Q: An exposed loop aspartate stands out among the mostly small or nonpolar residues of this site on a Streptomyces GH32 C-terminal domain-containing protein.

The target is: MGAQRRPADRAVPARGRGPRFRAGGRSRGPPRGAALVTIDSATSVSDANAALASVKGDLLHIKLTMEAGSAGTLGLDVLRSPGDEERTRLFYDTAAKELGVDRTRSGNVSSTVPDLGIRKGQLALVDGKLSLDVFVDRSIIEAYANTHRSITTRAYPSRTDSLGLQLFGEGSTVTSLSVWKMGGMAV

The starting nanobody is: QVQLVESGGGSVQAGGSLRLSCAASGQTSLLKIMGWFRQAPGKEREGVAALKTGDGTTYYADSVKGRFTVSLDNAKNTVYLQMNSLKPEDTALYYCAATKISYAGGLLSGVYQYWGQGTQVTVSA

Predicted structure:
Amino acid sequence: MGAQRRPADRAVPARGRGPRFRAGGRSRGPPRGAALVTIDSATSVSDANAALASVKGDLLHIKLTMEAGSAGTLGLDVLRSPGDEERTRLFYDTAAKELGVDRTRSGNVSSTVPDLGIRKGQLALVDGKLSLDVFVDRSIIEAYANTHRSITTRAYPSRTDSLGLQLFGEGSTVTSLSVWKMGGMAV
Amino acid sequence: QVQLVESGGGSVQAGGSLRLSCAASGQTSLLKIMGWFRQAPGKEREGVAALKTGDGTTYYADSVKGRFTVSLDNAKNTVYLQMNSLKPEDTALYYCAATKISYAGGLLSGVYQYWGQGTQVTVSA
């Protein structure tokens, strides 16, 4: 059994070019409008999820900071179906001090995603906080954690309603959240 | 952390006017949206009017547009609902609500974290 490889298991530097990283091959992303949802004070995961319940899409930019608190794991699901049949999970394991992506429920295999597994690597938190800067661009998910670690991965949901967001981490607190719809791309 | 207290409800004949008040206290500087909801007997609660505390942008349900006005007095941390040309269909328990979460749109369908006790408005034919 060979080790499975994801197309995006290499570290990728943060570039601050989410929708616009494709400027050379496609129309440039327009300026983002007002954030669909913004949280700028300490908020429970439950309240944040209630606010996120109406946010759907496969062209999203999410900035999130969470205090880990007493959570064993915490993070963000993207491309999530309403019944949780499908999701791509960006997680942090506090005991292992590991950042990862869990694609075990992300949808279909493809030539660029030949299997559905978990990839993870070491990350120490700063002041007990996890910061995620996440770009969802259809099948491409790019996440930057705590300014210097990144995940780039792909997911191919089988369901047309796998467009949701959900936070997780019992015992954690959301300290900030912003979500924008990325617009203007030829889709 | 935030308390909301409504006042100004009562009975009025159709065509009349009432002004509801909602005084906010506590950590009111965190509030991003304040608004009014109502619930008639046997019906689900519905949004009536809301405003963004930062820029004063307002939203109204179609059923009250042109008759109701929501406003904010920042110095008193008080939101008002001026209800003119009242109809029997406006009879309901009216709630003040507020949230520290900011939404780009859909303010009347957003999640509100803080709620008042409600004040009754009764409009007789």

How do they meet?

A: Every structure and every effect on binding here is computed, not measured. The binder's CDR3 loop pairs its backbone with a target strand at Leu36 and Thr38 and rests against a helix at Ala50 and Ala51, while CDR1 reaches that aspartate, Asp40. Throughout, edited residues are the binder's, and the residues they touch are the target's. Each step is compared with the reference, the best design so far.

Q: What about S102Y and A104S? Ser102 and Ala104 make the backbone hydrogen bonds to Thr38 and Leu36, and Ala104 also leans on Leu36.

A: The pair is predicted to be neutral, so the reference stays. Both backbone bonds survive. Tyr102 adds contact with Thr38, while Ser104 trades Leu36 packing for a hydrogen bond to the Ala35 backbone, so gains and losses may cancel.

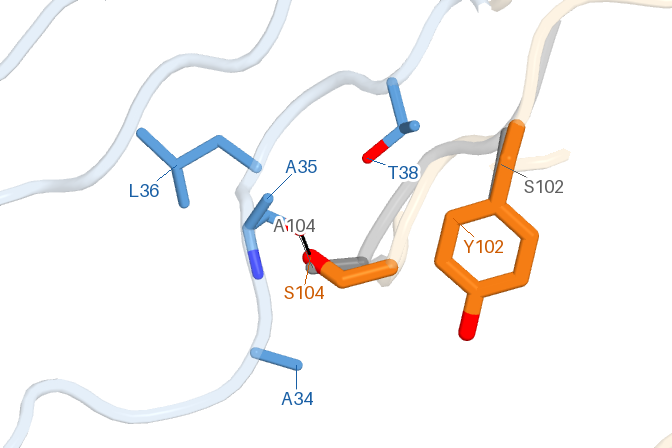
S102Y and A104S beside target Leu36 and Thr38, with old side chains gray, new ones orange and target residues blue. In every panel, a dashed line is a polar contact in that particular model; the discussion ignores those that don't recur across predictions.

Q: And K32Y, Y103K, A104L and Q113L? Lys32 forms a salt bridge with Asp40, Tyr103 covers Val37 and Ala51, Ala104 meets Leu36, and Gln113 hydrogen-bonds to Asp47.

A: These are predicted to weaken binding greatly, and the binder cannot be placed reliably. Losing a salt bridge while putting a charge on a nonpolar patch is a plausible cause.

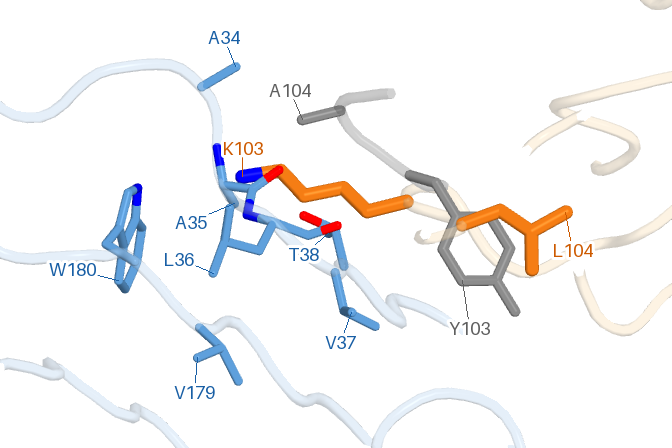
Y103K and A104L overlaid on the earlier pose, near target Leu36 and Val37.

Q: What happens with L30I and K100H? Leu30 grazes Ser41, and Lys100 hydrogen-bonds to the Ala42 backbone.

A: This design ranks higher and becomes the reference. Ile30 still only brushes Ser41, while His100 lies against Ser41 and hydrogen-bonds to Thr43. The binder shifts, and Gln113 loses its bond to Asp47. The histidine ring may suit this polar loop, but either edit could be responsible.

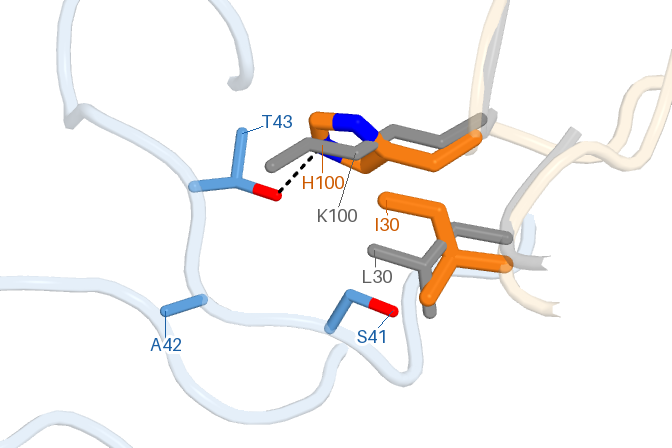
K100H and L30I beside target Ser41, Ala42 and Thr43.

Q: How about I101E with S102K? Ile101 sits against Ile39 and Ala51, and Ser102 pairs with the Thr38 backbone.

A: The step is predicted to be highly deleterious, leaving no dependable pose. Burying a carboxylate among hydrophobic side chains costs it its surrounding water, which may be the trouble.

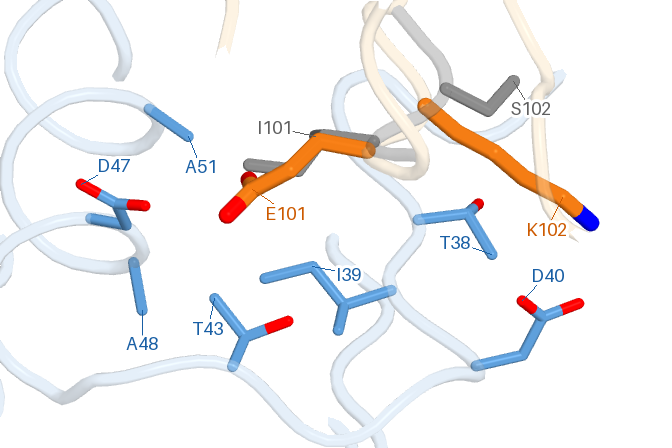
I101E and S102K overlaid on the earlier pose, near target Thr38, Ile39 and Ala51.

Q: Suppose the edits are K32Y, I101T, S102G and Y103W? Lys32 pairs with Asp40, Ile101 touches Ile39 and Ala51, Ser102 bonds to Thr38, and Tyr103 rests on Ala51.

A: That ranks far lower, and its placement is uncertain. Threonine offers less nonpolar surface and glycine may loosen the paired backbone, though four edits obscure the cause.

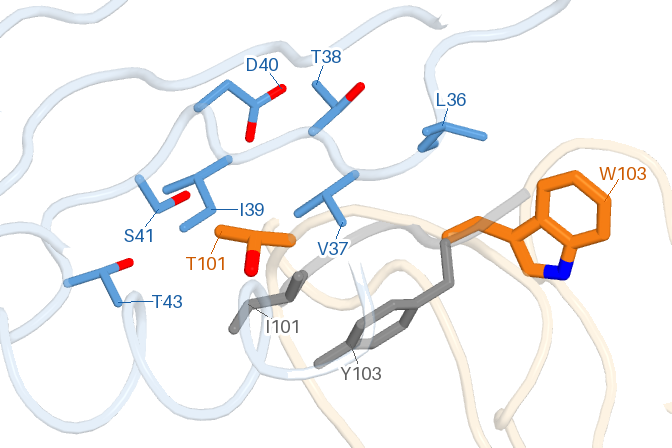
I101T and Y103W overlaid on the earlier pose, near target Val37 and Ile39.

Q: What of K32W, H100K, Y103F and L108R? Lys32 holds Asp40, His100 meets Ser41 and Thr43, Tyr103 touches Ala51, and Leu108 has no consistent partner.

A: Together they are predicted to boost binding, and all are carried forward. Trp32 lies over Thr38 and Asp40, hydrogen-bonding to the latter. Lys100 regains the Ala42 backbone and touches Thr43, while Phe103 merely skims Leu36. Arg108 hydrogen-bonds to Ser54 and the backbones of Ala50 and Ala51.

As the pose shifts, Ile101 gains Thr43 and Asp47, Val111 gains Ala51, and Ala104 loses its Leu36 packing. The benefit may come from holding both sides of the site, with a broad ring on one and arginine's several hydrogen-bond donors on the other.

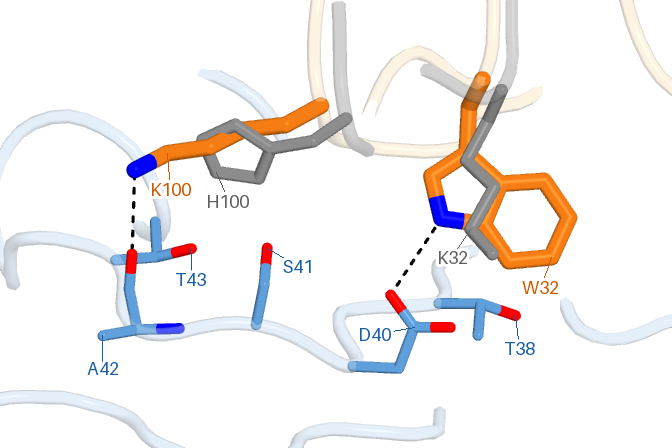
H100K and K32W beside target Thr38, Asp40, Ala42 and Thr43.

Q: And A104F with R108K? Ala104 pairs with the Leu36 backbone, and Arg108 bonds to Ala50, Ala51 and Ser54.

A: This is predicted to diminish binding, so the reference stands. In a shifted pose, Phe104 keeps the backbone bond, but Lys108 reaches only the Ala50 backbone. Lysine keeps the charge yet probably cannot span the acceptors that arginine's wider tip does.

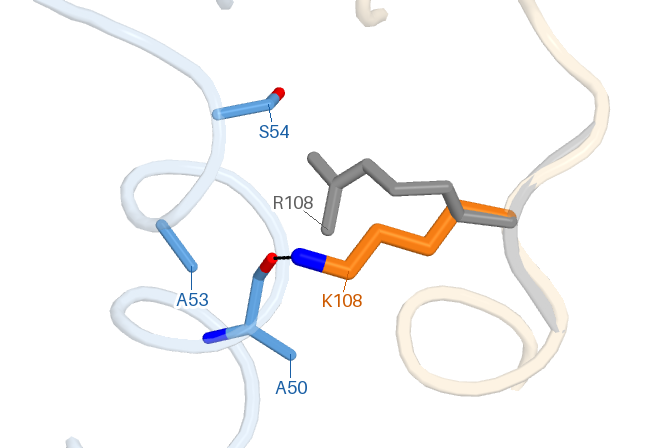
R108K near target Ala50 and Ser54, with the old binder overlaid on the new pose.

Q: What do K100H and I101S do? Lys100 contacts Ala42 and Thr43, and Ile101 nestles among Ile39, Thr43, Asp47 and Ala51.

A: They are predicted to be very harmful, and no clear arrangement emerges. Since an earlier reference accommodates His100, suspicion falls on the small, polar Ser101.

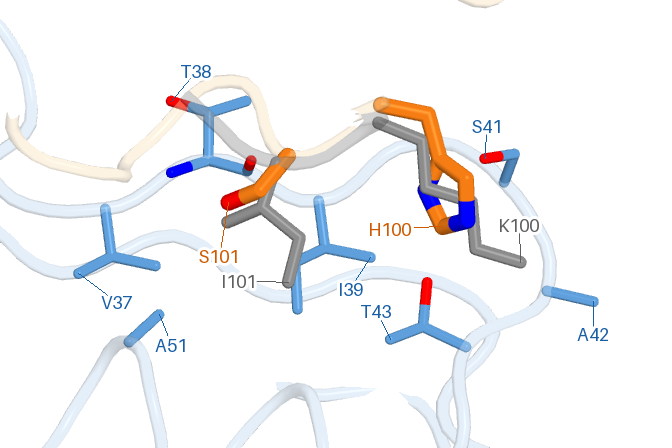
K100H and I101S overlaid on the earlier pose, near target Ile39, Ala42 and Thr43.

Q: What about W32K and R108L? Trp32 covers Thr38 and Asp40, and Arg108 bonds to the target helix.

A: Restoring these starting residues ranks far lower. Lys32 recovers its salt bridge, but Leu108 finds no stable partner. The binder moves, gaining packing at Phe103 and Ala104 while Ile101 and Val111 lose their added contacts. This suggests that Trp32, Arg108 or both matter, without separating them.

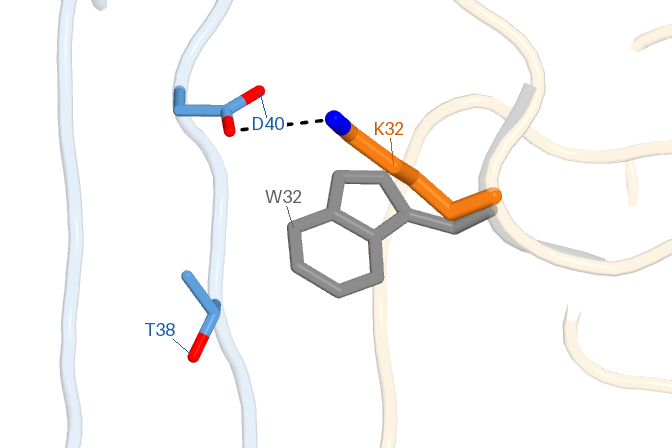
W32K beside target Thr38 and Asp40.

Q: How do I101D and G110S fare? Ile101 lies between Ile39 and the target helix, and Gly110 just brushes Ala50.

A: They are predicted to diminish binding sharply, with no trustworthy pose. A short, charged aspartate is probably a poor substitute for isoleucine's hydrocarbon.

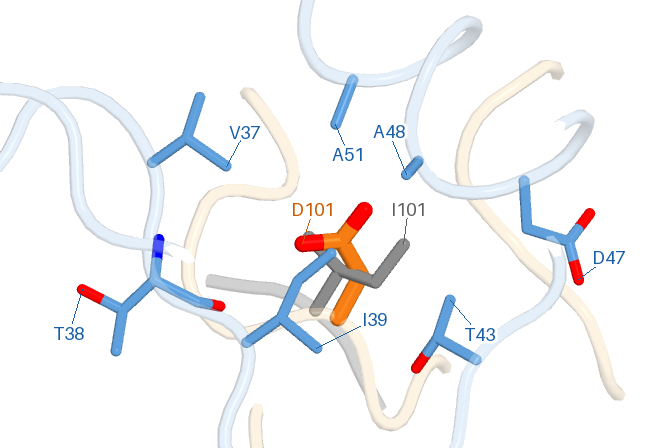
I101D overlaid on the earlier pose, near target Ile39, Asp47 and Ala51.

Q: And K100S with S102P? Lys100 reaches Ala42 and Thr43, and Ser102 bonds to the Thr38 backbone.

A: This step is predicted to be strongly deleterious, and the contacts are unresolved. Proline lacks a backbone amide hydrogen and could disrupt the strand pairing, while serine lacks lysine's reach.

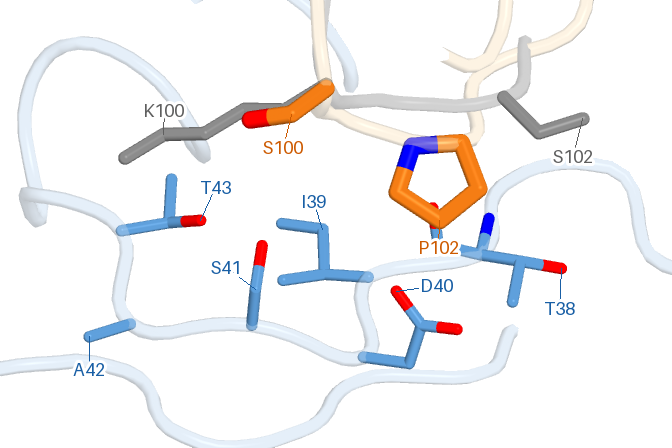
S102P and K100S overlaid on the earlier pose, near target Thr38 and Ala42.

Q: What comes of I101Y and V111L? Ile101 touches Ile39, Thr43, Asp47 and Ala51, and Val111 rests on Ala50 and Ala51.

A: The variant ranks much lower and has no settled position. Both replacements are larger, so they may crowd a closely fitted surface.

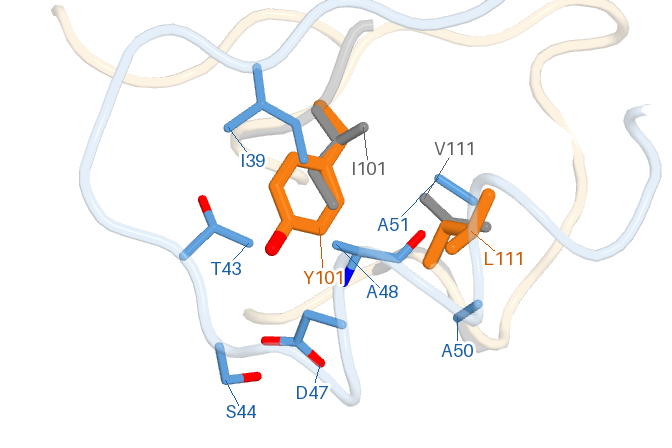
I101Y and V111L overlaid on the earlier pose, near target Ile39, Ala50 and Ala51.

Q: How about K100R and F103L? Lys100 contacts Ala42 and Thr43, while Phe103 hardly reaches Leu36.

A: Though chemically conservative, they are predicted to weaken binding severely. No reliable pose results, and the earlier contacts do not explain why.

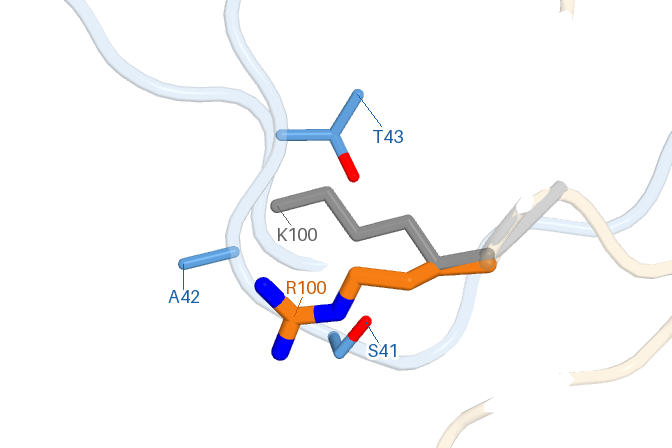
K100R overlaid on the earlier pose, near target Ser41, Ala42 and Thr43.

Q: What about W32L and R108Y? Trp32 meets Thr38 and Asp40, and Arg108 meets Ala50, Ala51 and Ser54.

A: The pair is predicted to be very harmful, leaving the placement in doubt. Leucine's side chain cannot hydrogen-bond to Asp40, and tyrosine's single hydroxyl is unlikely to replace arginine's network.

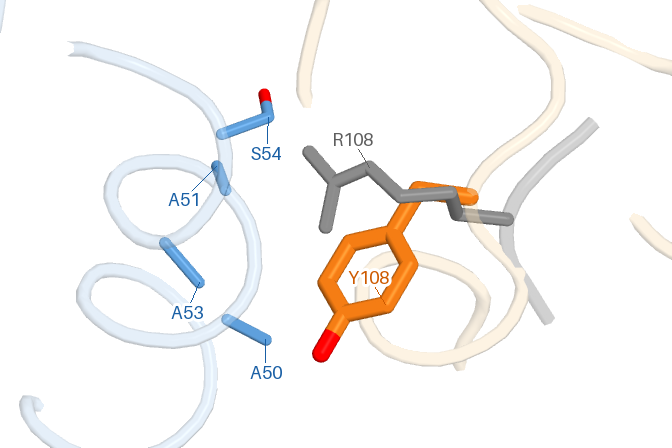
R108Y beside target Ala50, Ala51 and Ser54.

Q: And I101N with Q113H? Ile101 fits between Ile39 and the target helix, and Gln113 leans on Asp47.

A: This ranks far lower, without a convincing pose. Asparagine is near isoleucine in size but polar, which suggests a need for hydrocarbon here, although His113 may contribute.

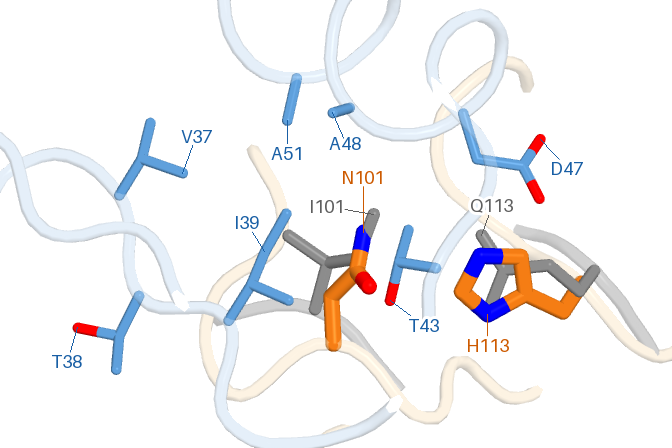
I101N and Q113H overlaid on the earlier pose, near target Ile39 and Asp47.

Q: What happens with S102Q and G110V? Ser102 pairs with Thr38, and Gly110 grazes Ala50.

A: They are predicted to diminish binding greatly, and the complex is poorly defined. Position 102 accepts a bulky tyrosine in an earlier step, so valine crowding the helix or straining the binder loop seems likelier.

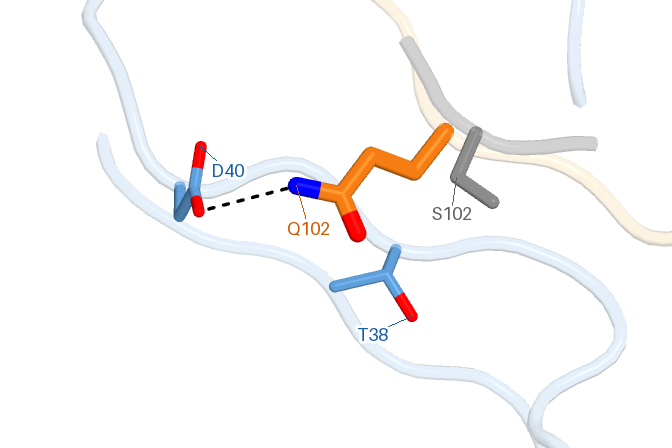
S102Q beside target Thr38 and Asp40.

Q: What of K100S and R108S? Lys100 bonds to the target loop at Ala42, and Arg108 to the helix.

A: These edits are predicted to be highly deleterious. The binder shifts, Ser100 only skims Thr38, Asp40, Ser41 and Thr43, Ser108 has no lasting contact, and Gln113 leaves Asp47. Serine can hydrogen-bond but appears too short to do so here.

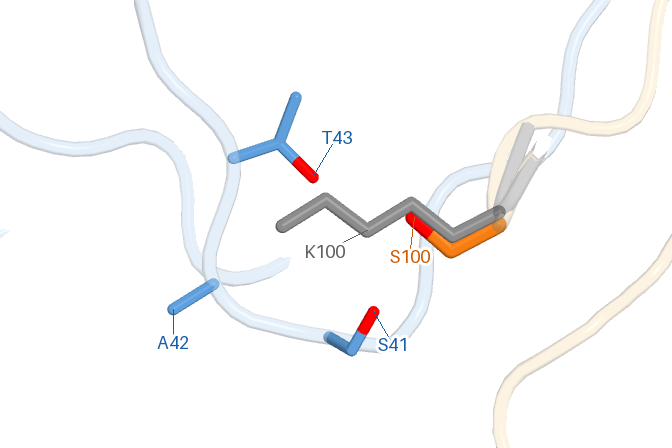
K100S beside target Ser41, Ala42 and Thr43.

Q: How about A104V and G110A? Ala104 bonds to the Leu36 backbone, and Gly110 lightly touches Ala50.

A: They are predicted to strengthen binding, and both are kept. Val104 retains the backbone bond and adds packing against Leu36, while Ala110 still only grazes Ala50. The added hydrophobic contact may help, as may a stiffer loop without glycine.

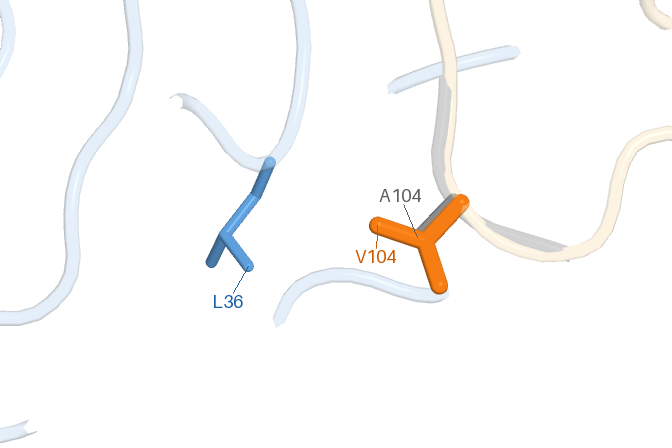
A104V beside target Leu36.

Q: Where does that leave the design?

A: This reference is the best overall: QVQLVESGGGSVQAGGSLRLSCAASGQTSILWIMGWFRQAPGKEREGVAALKTGDGTTYYADSVKGRFTVSLDNAKNTVYLQMNSLKPEDTALYYCAATKISFVGGLRSAVYQYWGQGTQVTVSA

It carries L30I, K32W, Y103F, A104V, L108R and G110A, ranks far higher than the start, and has a confidently predicted interface.

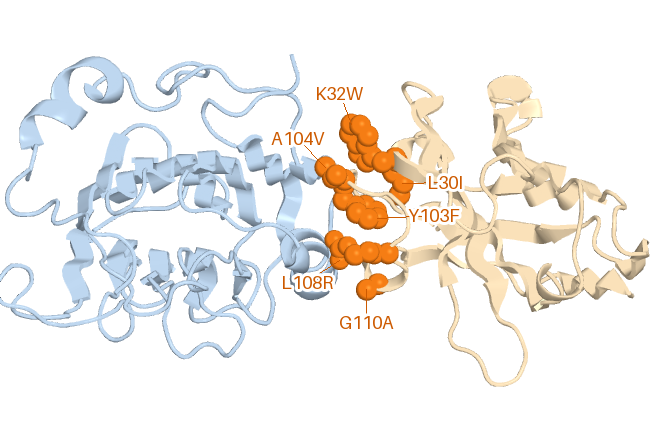
The whole final complex, with the target pale blue, the binder pale orange and side chains that differ from the start as orange spheres.

Q: What does this target want from a binder?

A: The predictions favor a medium-sized hydrophobic center, Ile101, against target Ile39, Asp47 and Ala51, with Val111 on the helix alanines. Alongside, binder positions 102 and 104 need backbones that can pair with target Thr38 and Leu36, and Val104 adds modest nonpolar bulk. Around this core they favor long hydrogen-bond donors: Trp32 for target Asp40, Lys100 for the Ala42 backbone, and Arg108 for the helix backbone and Ser54. Binder Ile30 and Gln113 add packing on Ser41 and Asp47.

Because the edits come in groups, single-position lessons are inferences. Still, the predictions argue against charged, polar or aromatic residues at 101, proline at 102, much bulk at 110, and giving up the reach of Trp32, Lys100 or Arg108.